The target is an acyl-CoA-binding (ACB) domain-containing protein from a viral metagenome. The site spans two neighbouring stretches, each a loop running into a helix, with a mix of hydrophobic and polar side chains. The binder is a 113-residue nanobody.

Target sequence: MELNLEQQFQDYVALIKTKDPLPSDSDLLILYGLYKQSTQGDCNTPQPWSIQLAARARWDAWYKNYGMDRNVAMEKYIEKVNELMDEQNGGQ

Starting nanobody: QVQLQESGGGLVQAGGSLRLSCAASGNTLSDSIVGWYRQAPGKEREFVAAIYNNGRTVYADSVKGRFTISRDNAKNTVYLQMNSLKPEDTAVYYCASVLFGYWGQGTQVTVSS

Computed backbone of the complex, before any changes:
């Protein structure tokens, strides 16, 4: 059995945790939304109140991907991590 | 690393105005979710206003229509314009980088009756 997409996805989840400095807020939310779509599919929880800032931002990022195929979400996550790690290419 | 510094606090009479500033060093605020909170002596810190990375704003009911949050990307600064101030607005005001939990040191606002 060759390494499947799910294993590659999990490897990349681990890889982005090594990034220093951490991703920007916008990039962090993109990754969060794709991660949730990849692992849980379409957003299926109530939208948090707008004053619940972190929860709402994360929920909105997840909902943005509504309808995206889970394998597509995994592929886009991997692509985004590659982009972020390439921006640090040169010794990081 | 985002380091935050509030400024613009002071003493003002009821009905007056102040503009608070939240300046960042080490990183940009243009792509950050920034919140303003306040804490009066003996009370819990409470939410005041926020500006999201996409520019959307949110306000606590107690300040809607009186306070305005804005961002100036050129100055890497987030502002809280406070109009029609009331003695109940007296508190230490803090800005925060919400997703990472960084806080400034706070700036005192005192509204005299």

Numbering runs sequentially along each chain and follows no antibody scheme. The structures and effects described here are unverified predictions from a structural model. Each variant is built on, and compared with, the best design so far, which I'll call the working design.

The first variant changes the binder's Tyr52 to Ser. This CDR2 tyrosine hydrogen-bonds to the backbone of target Ser50 and rests against Leu53 and Ala57. The change would probably compromise binding. The model cannot place the variant reliably, perhaps because serine is too short to cover that patch or reach the backbone.

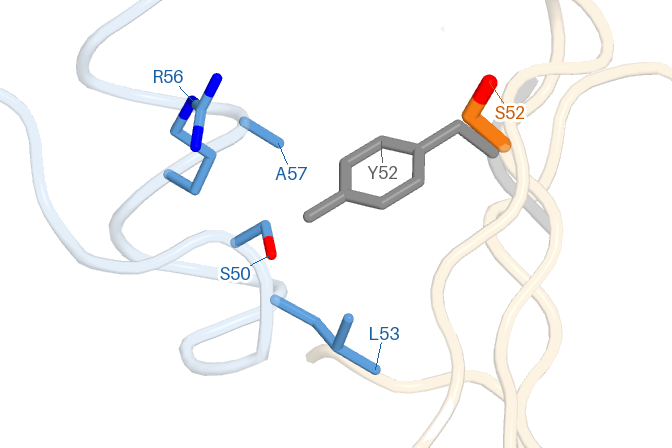
Tyr52 to Ser, overlaid on the earlier pose near target Ser50, Leu53 and Ala57, with the old side chain gray, the new one orange and target residues blue. These views use one predicted model apiece and draw its polar contacts as dashes; the text counts only contacts that most of the models share.

Next is Leu99 to Ile in CDR3, where the leucine lies against target Asp25, Leu29 and Ala54. Predicted affinity is lower, and no dependable binding pose emerges. The two residues are isomers, so shape is the likely issue: isoleucine branches closer to the backbone.

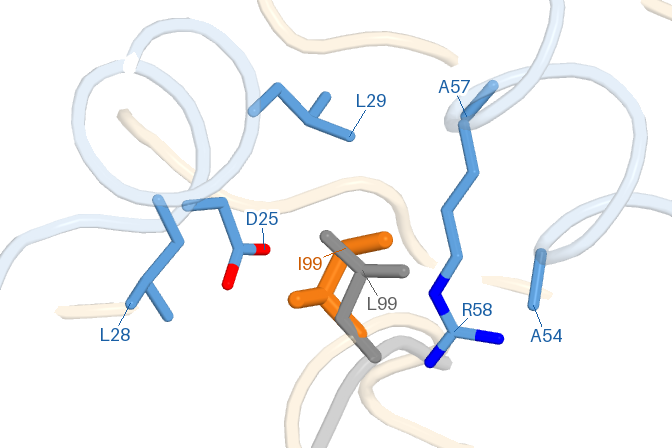
Leu99 to Ile, beside target Asp25, Leu29 and Ala54.

Val58 to Asn and Leu99 to Tyr come together. The CDR2 valine touches target Ser50, and the leucine has the contacts just described. With both in place, the binder is predicted to underperform the working design, and its position is uncertain. Lost hydrophobic contact at 58 or crowding at 99 could each be responsible.

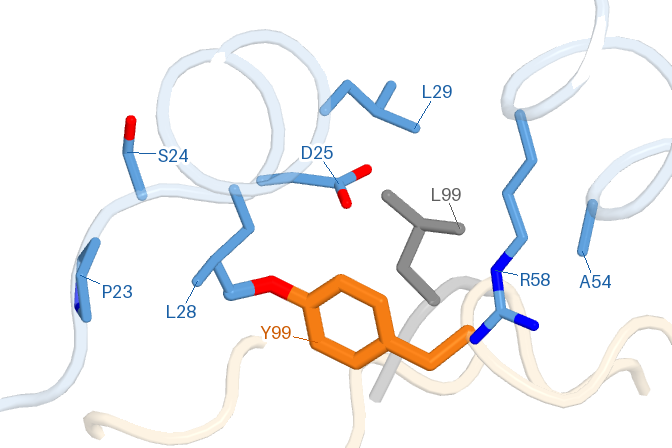
Leu99 to Tyr, with target Asp25, Leu28, Leu29 and Ala54.

Val98 to Thr alters a CDR3 residue that sits against target Leu53 and Ala54. Modelled binding drops, with no trustworthy pose. Threonine has nearly the shape of valine, which suggests that this nonpolar patch is a poor home for a hydroxyl.

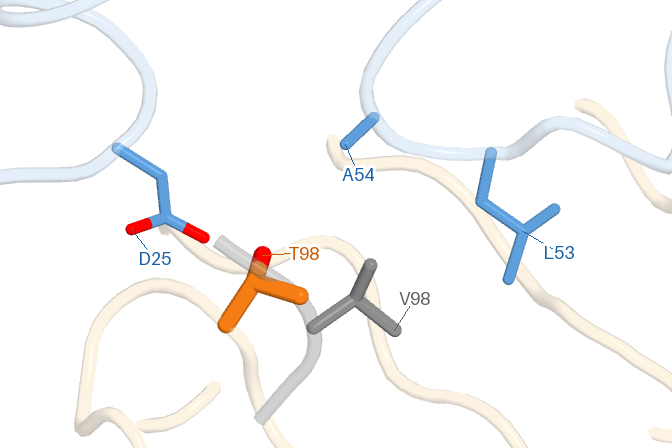
Val98 to Thr, overlaid on the earlier pose near target Leu53 and Ala54.

In CDR1, Ser32 to Tyr replaces a residue that only grazes target Asp25. The computed verdict is worse binding. The variant has no settled pose, so the contacts offer no explanation, though a rigid ring may be hard to fit here.

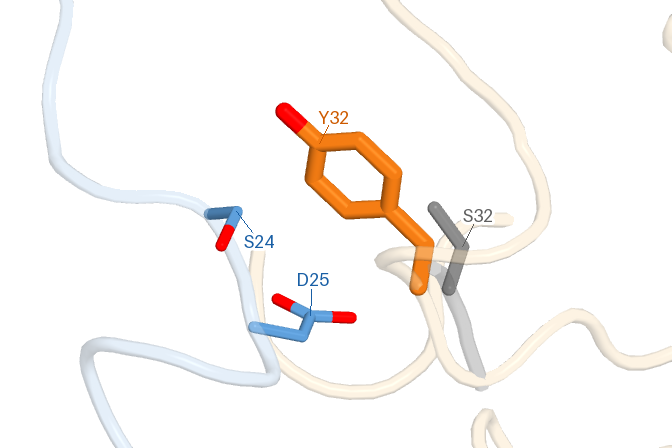
Ser32 to Tyr, near target Ser24 and Asp25.

Another variant pairs Ser32 to Thr with Tyr52 to Ile, changing both the light contact with target Asp25 and the ring that spans Ser50, Leu53 and Ala57. Expected affinity is diminished, and the placement is unreliable. Losing the tyrosine would fit the earlier serine result, but the threonine may contribute too.

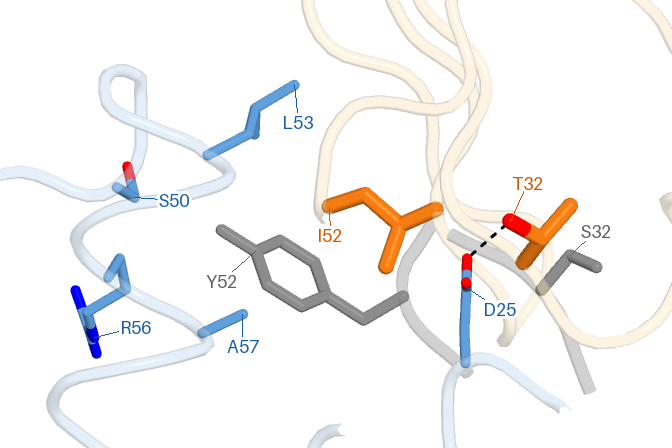
Tyr52 to Ile and Ser32 to Thr, with target Asp25, Ser50, Leu53 and Ala57.

Leu99 to His returns to the side chain nestled among target Asp25, Leu29 and Ala54. This would probably weaken binding. No convincing complex results, and a flat, polar ring is plausibly a poor substitute for an aliphatic group there.

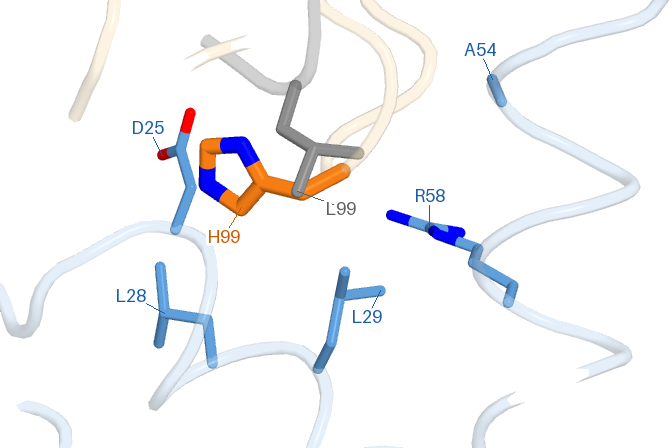
Leu99 to His, among target Asp25, Leu29 and Ala54.

Ser32 to Arg again replaces the serine at the edge of target Asp25. Predicted affinity improves, and this becomes the working design. The arginine lies along Asp25, forms a salt bridge with it and hydrogen-bonds to the backbone of Pro23. Binder Asp31 gains a backbone-to-backbone bond with Asp25 while giving up some contact with Ser26. A flexible, positive side chain seems to suit this acidic spot in a way tyrosine does not.

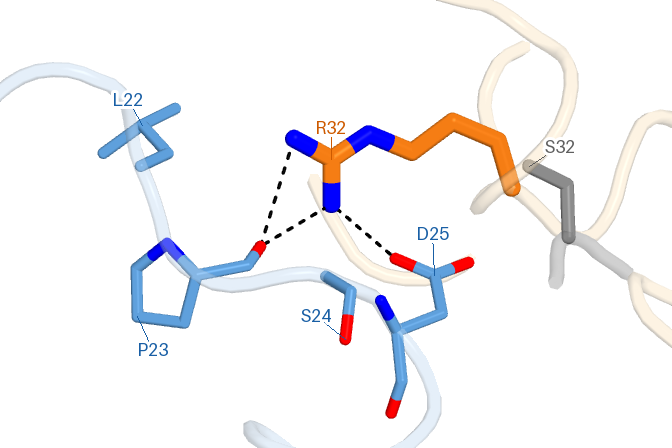
Ser32 to Arg, with target Pro23, Ser24 and Asp25.

Next door is Ile33 to Met, at a residue whose backbone hydrogen-bonds to target Asp25. With methionine in place, the binder is expected to fall behind the working design, and its pose is unresolved. Methionine could make the same backbone bond, so the cause is unclear; the branched isoleucine may help hold the local shape.

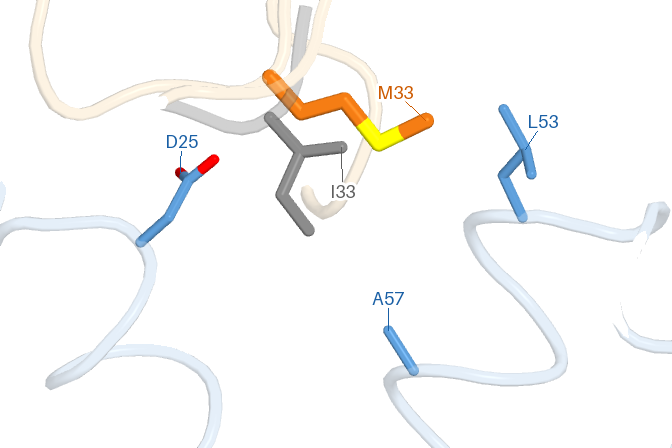
Ile33 to Met, near target Asp25, Leu53 and Ala57.

Asp31 to Glu lengthens a CDR1 residue that leans on target Ser24 and bonds backbone to backbone with Asp25. Modelled binding stays about level. Glutamate keeps both contacts, which may be why. Binder Ile33 picks up contact with Asp25, while Ala50 and Tyr52 lose theirs with target Leu53. The working design keeps Asp31.

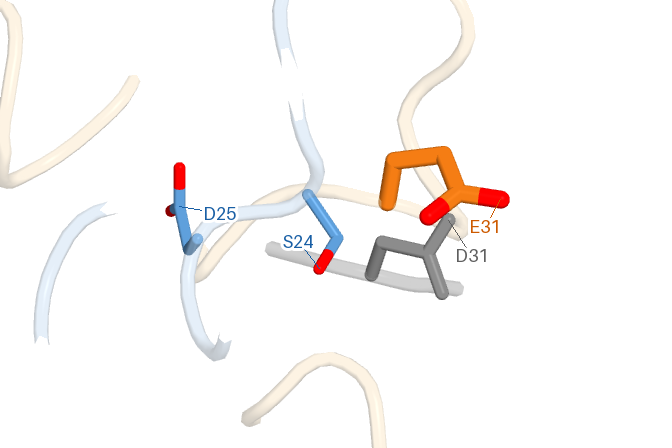
Asp31 to Glu, beside target Ser24 and Asp25.

Tyr52 to Asp and Leu99 to Asp are made together. Here the tyrosine rests on target Leu53, and the leucine touches Asp25, Leu29 and Ala54 while its backbone bonds to Arg58. The predicted verdict is much worse binding, without a credible pose. Both changes put charge against nonpolar surface, and Asp99 might also repel target Asp25, but their effects cannot be separated.

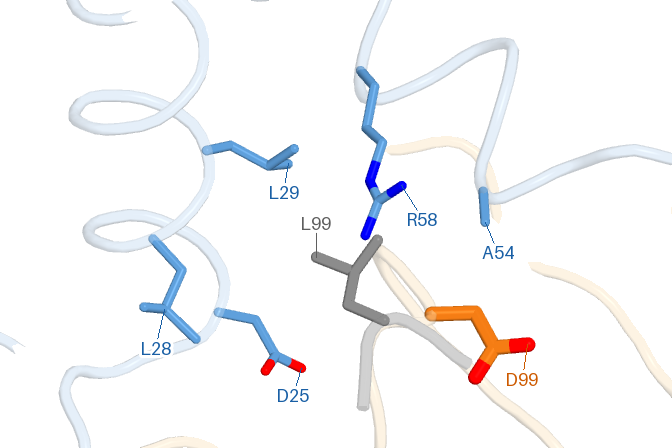
Leu99 to Asp, with target Asp25, Leu29, Ala54 and Arg58.

Phe100 to Tyr adds a hydroxyl to the CDR3 ring that lies on target Leu22 and Leu28. Computed affinity improves over the working design, and the change is carried forward. Tyrosine keeps both leucine contacts and adds a hydrogen bond to the backbone of Pro23, while binder Asp31 regains its bond to the Ser26 backbone. The likely benefit is a polar contact gained without sacrificing packing.

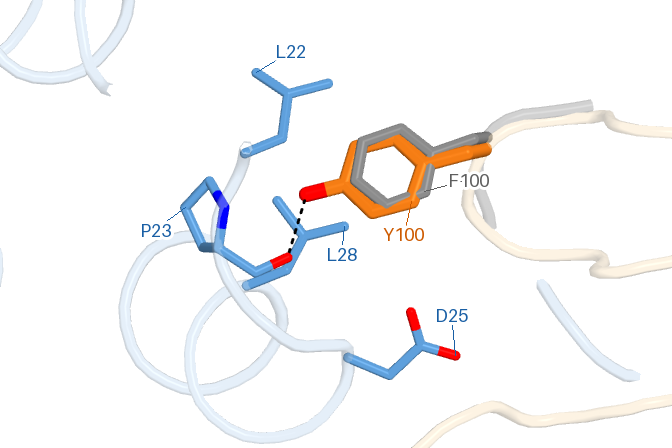
Phe100 to Tyr, with target Leu22, Pro23 and Leu28.

Asp31 to Glu is tried again in this new setting. The aspartate now also hydrogen-bonds to target Ser24 and Ser26 and has further bonds to the Asp25 and Ser26 backbone. The change would probably leave binding about where it is. Glutamate retains only the Ser24 packing and the backbone-to-backbone bond with Asp25, so the other bonds appear dispensable. Asp31 stays.

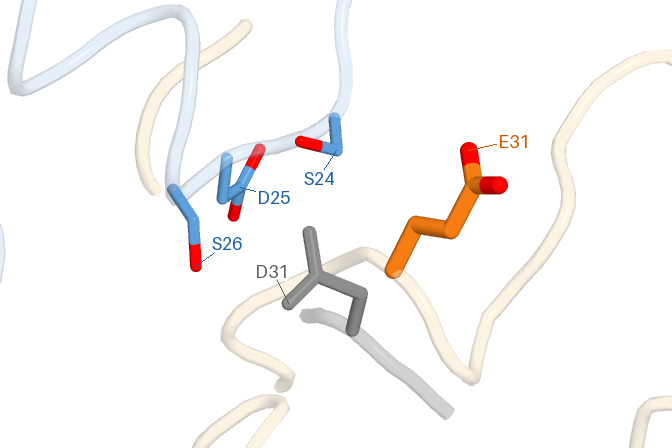
Asp31 to Glu, beside target Ser24, Asp25 and Ser26.

The next variant combines Asn53 to Gln with Tyr100 to Ala. The CDR2 asparagine hydrogen-bonds to target Ser26, and the tyrosine contacts Leu22, Leu28 and the Pro23 backbone. Predicted affinity is essentially unaltered, so neither change is kept. Glutamine preserves the Ser26 bond, but alanine merely brushes Leu22 and Asp25. Binder Asp31 and Leu99 also shed some contacts, while Ile33 reaches target Leu53. The contacts do not explain why so much loss costs so little.

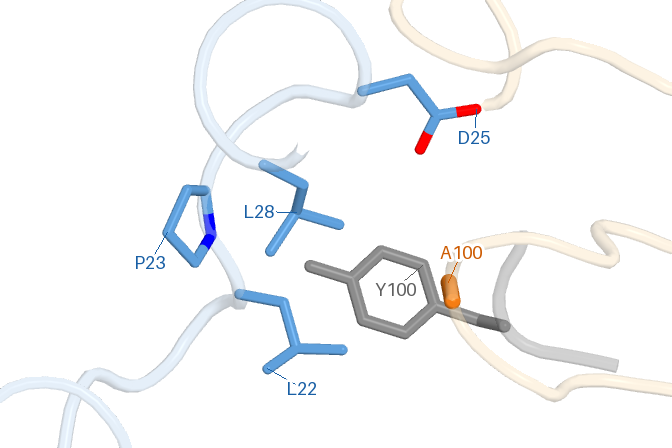
Tyr100 to Ala, near target Leu22, Pro23, Asp25 and Leu28.

Asp31 to Gly comes with Tyr100 to Pro, replacing both the binder's contact with target Ser24 through Ser26 and the ring on Leu22 and Leu28. With these in place, the binder is predicted to do far worse than the working design, and it cannot be positioned with any certainty. Both positions have tolerated other residues, so the backbone may be the problem: glycine could loosen CDR1, or proline could distort CDR3.

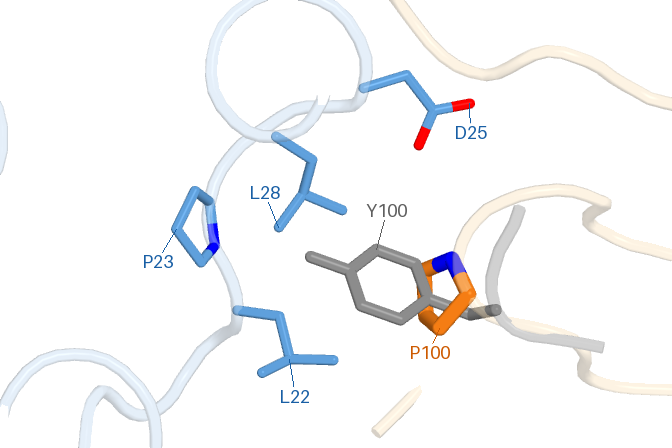
Tyr100 to Pro, near target Leu22, Pro23 and Leu28.

Leu99 to Phe enlarges a side chain now surrounded by target Asp25, Leu28, Leu29, Ala54 and Arg58. Expected binding drops sharply, and no reliable pose remains. Together with the isoleucine and histidine results, this suggests a snug pocket where being hydrophobic is not enough and leucine's shape matters.

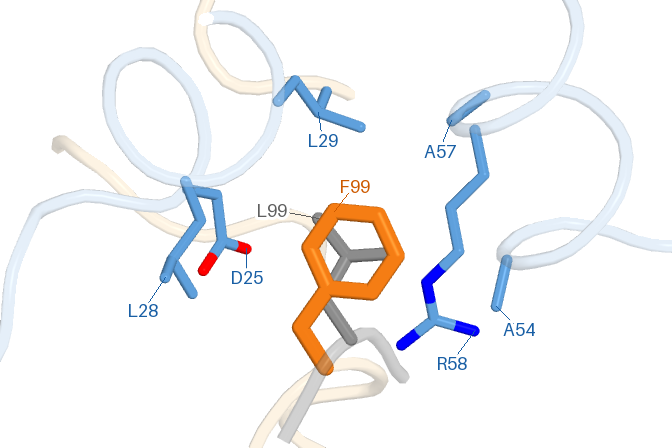
Leu99 to Phe, among target Asp25, Leu28, Leu29, Ala54 and Arg58.

Ala50 to Gly and Arg56 to Lys are paired in CDR2. The alanine touches target Leu53, and the binder's Arg56 sits near a like charge, the target's own Arg56. The computed verdict is much better binding, and both changes enter the working design. Gly50 hardly meets Leu53, and Lys56 has no persistent target contact. Binder Ile33 now rests on Leu53, while Asp31 loses its backbone-to-backbone bond with Asp25. Glycine may make room for Leu53, and lysine, though still positive, may ease repulsion by staying clear. Neither was tested alone, so the credit belongs to the pair.

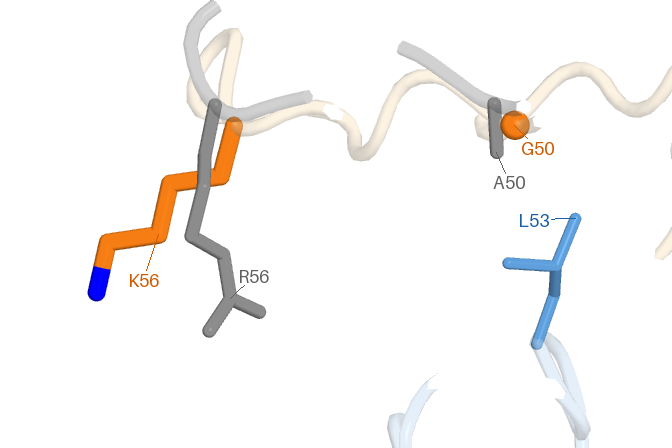
Ala50 to Gly and Arg56 to Lys, with target Leu53.

Asn53 to Tyr replaces the residue that hydrogen-bonds to target Ser26. Predicted affinity is roughly retained. The ring trades that bond for packing against Asp25, Ser26 and Leu29. Elsewhere, binder Asp31 rearranges its backbone contacts, Arg32 bonds to the Pro23 backbone, Val58 reaches target Leu53, and Tyr52 loses its bond to Ser50. Gains and losses seem to cancel, and Asn53 stays.

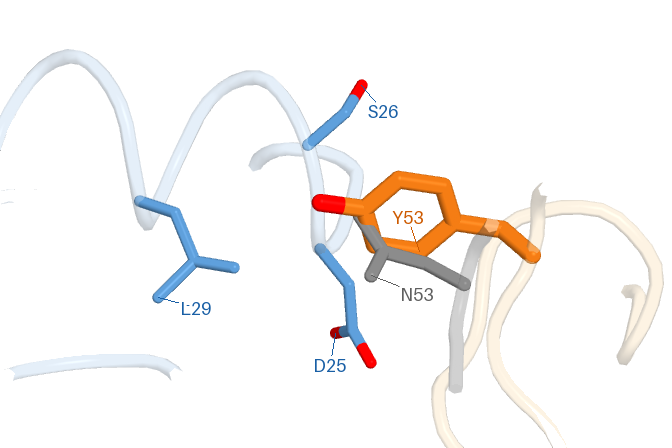
Asn53 to Tyr, against target Asp25, Ser26 and Leu29.

The best design overall therefore carries Ser32 to Arg, Ala50 to Gly, Arg56 to Lys and Phe100 to Tyr. It is predicted to bind far better than the starting nanobody, and its interface is modelled with confidence.

Final nanobody: QVQLQESGGGLVQAGGSLRLSCAASGNTLSDRIVGWYRQAPGKEREFVAGIYNNGKTVYADSVKGRFTISRDNAKNTVYLQMNSLKPEDTAVYYCASVLYGYWGQGTQVTVSS

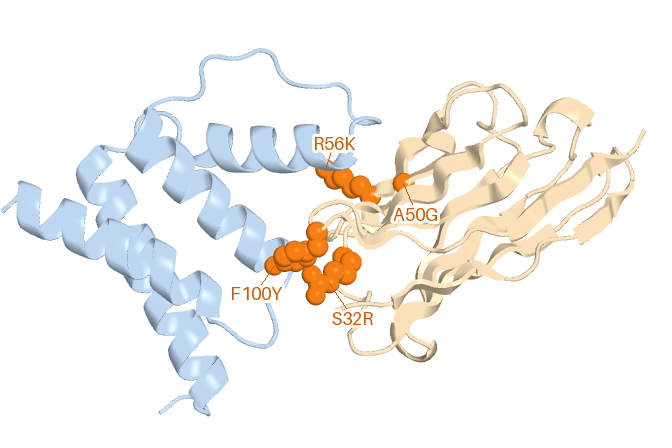
The final complex, with the target pale blue, the binder pale orange and the side chains that differ from the start as orange spheres.

For this target, the predictions favor a closely fitted hydrophobic core. Binder Leu99 fills the space by target Leu28, Leu29 and Ala54, while Val98, Ile33, Tyr52 and framework Phe47 gather around target Leu53. At the rim, they favor a long positive side chain at binder position 32 to pair with target Asp25. They also prefer tyrosine to phenylalanine at 100, where it covers target Leu22 and Leu28 and bonds to the Pro23 backbone, although alanine is tolerated there alongside Gln53. Gly50 and Lys56 are favored as a pair.

There is latitude at binder position 31, which accepts Asp or Glu, and at 53, which accepts either a hydrogen-bonding amide or an aromatic ring. The predictions argue against rings or altered branching at 99, a hydroxyl at 98, a small residue at 52, methionine at 33 and tyrosine at 32. They most strongly disfavor phenylalanine at 99, aspartates at both 52 and 99, and glycine at 31 combined with proline at 100.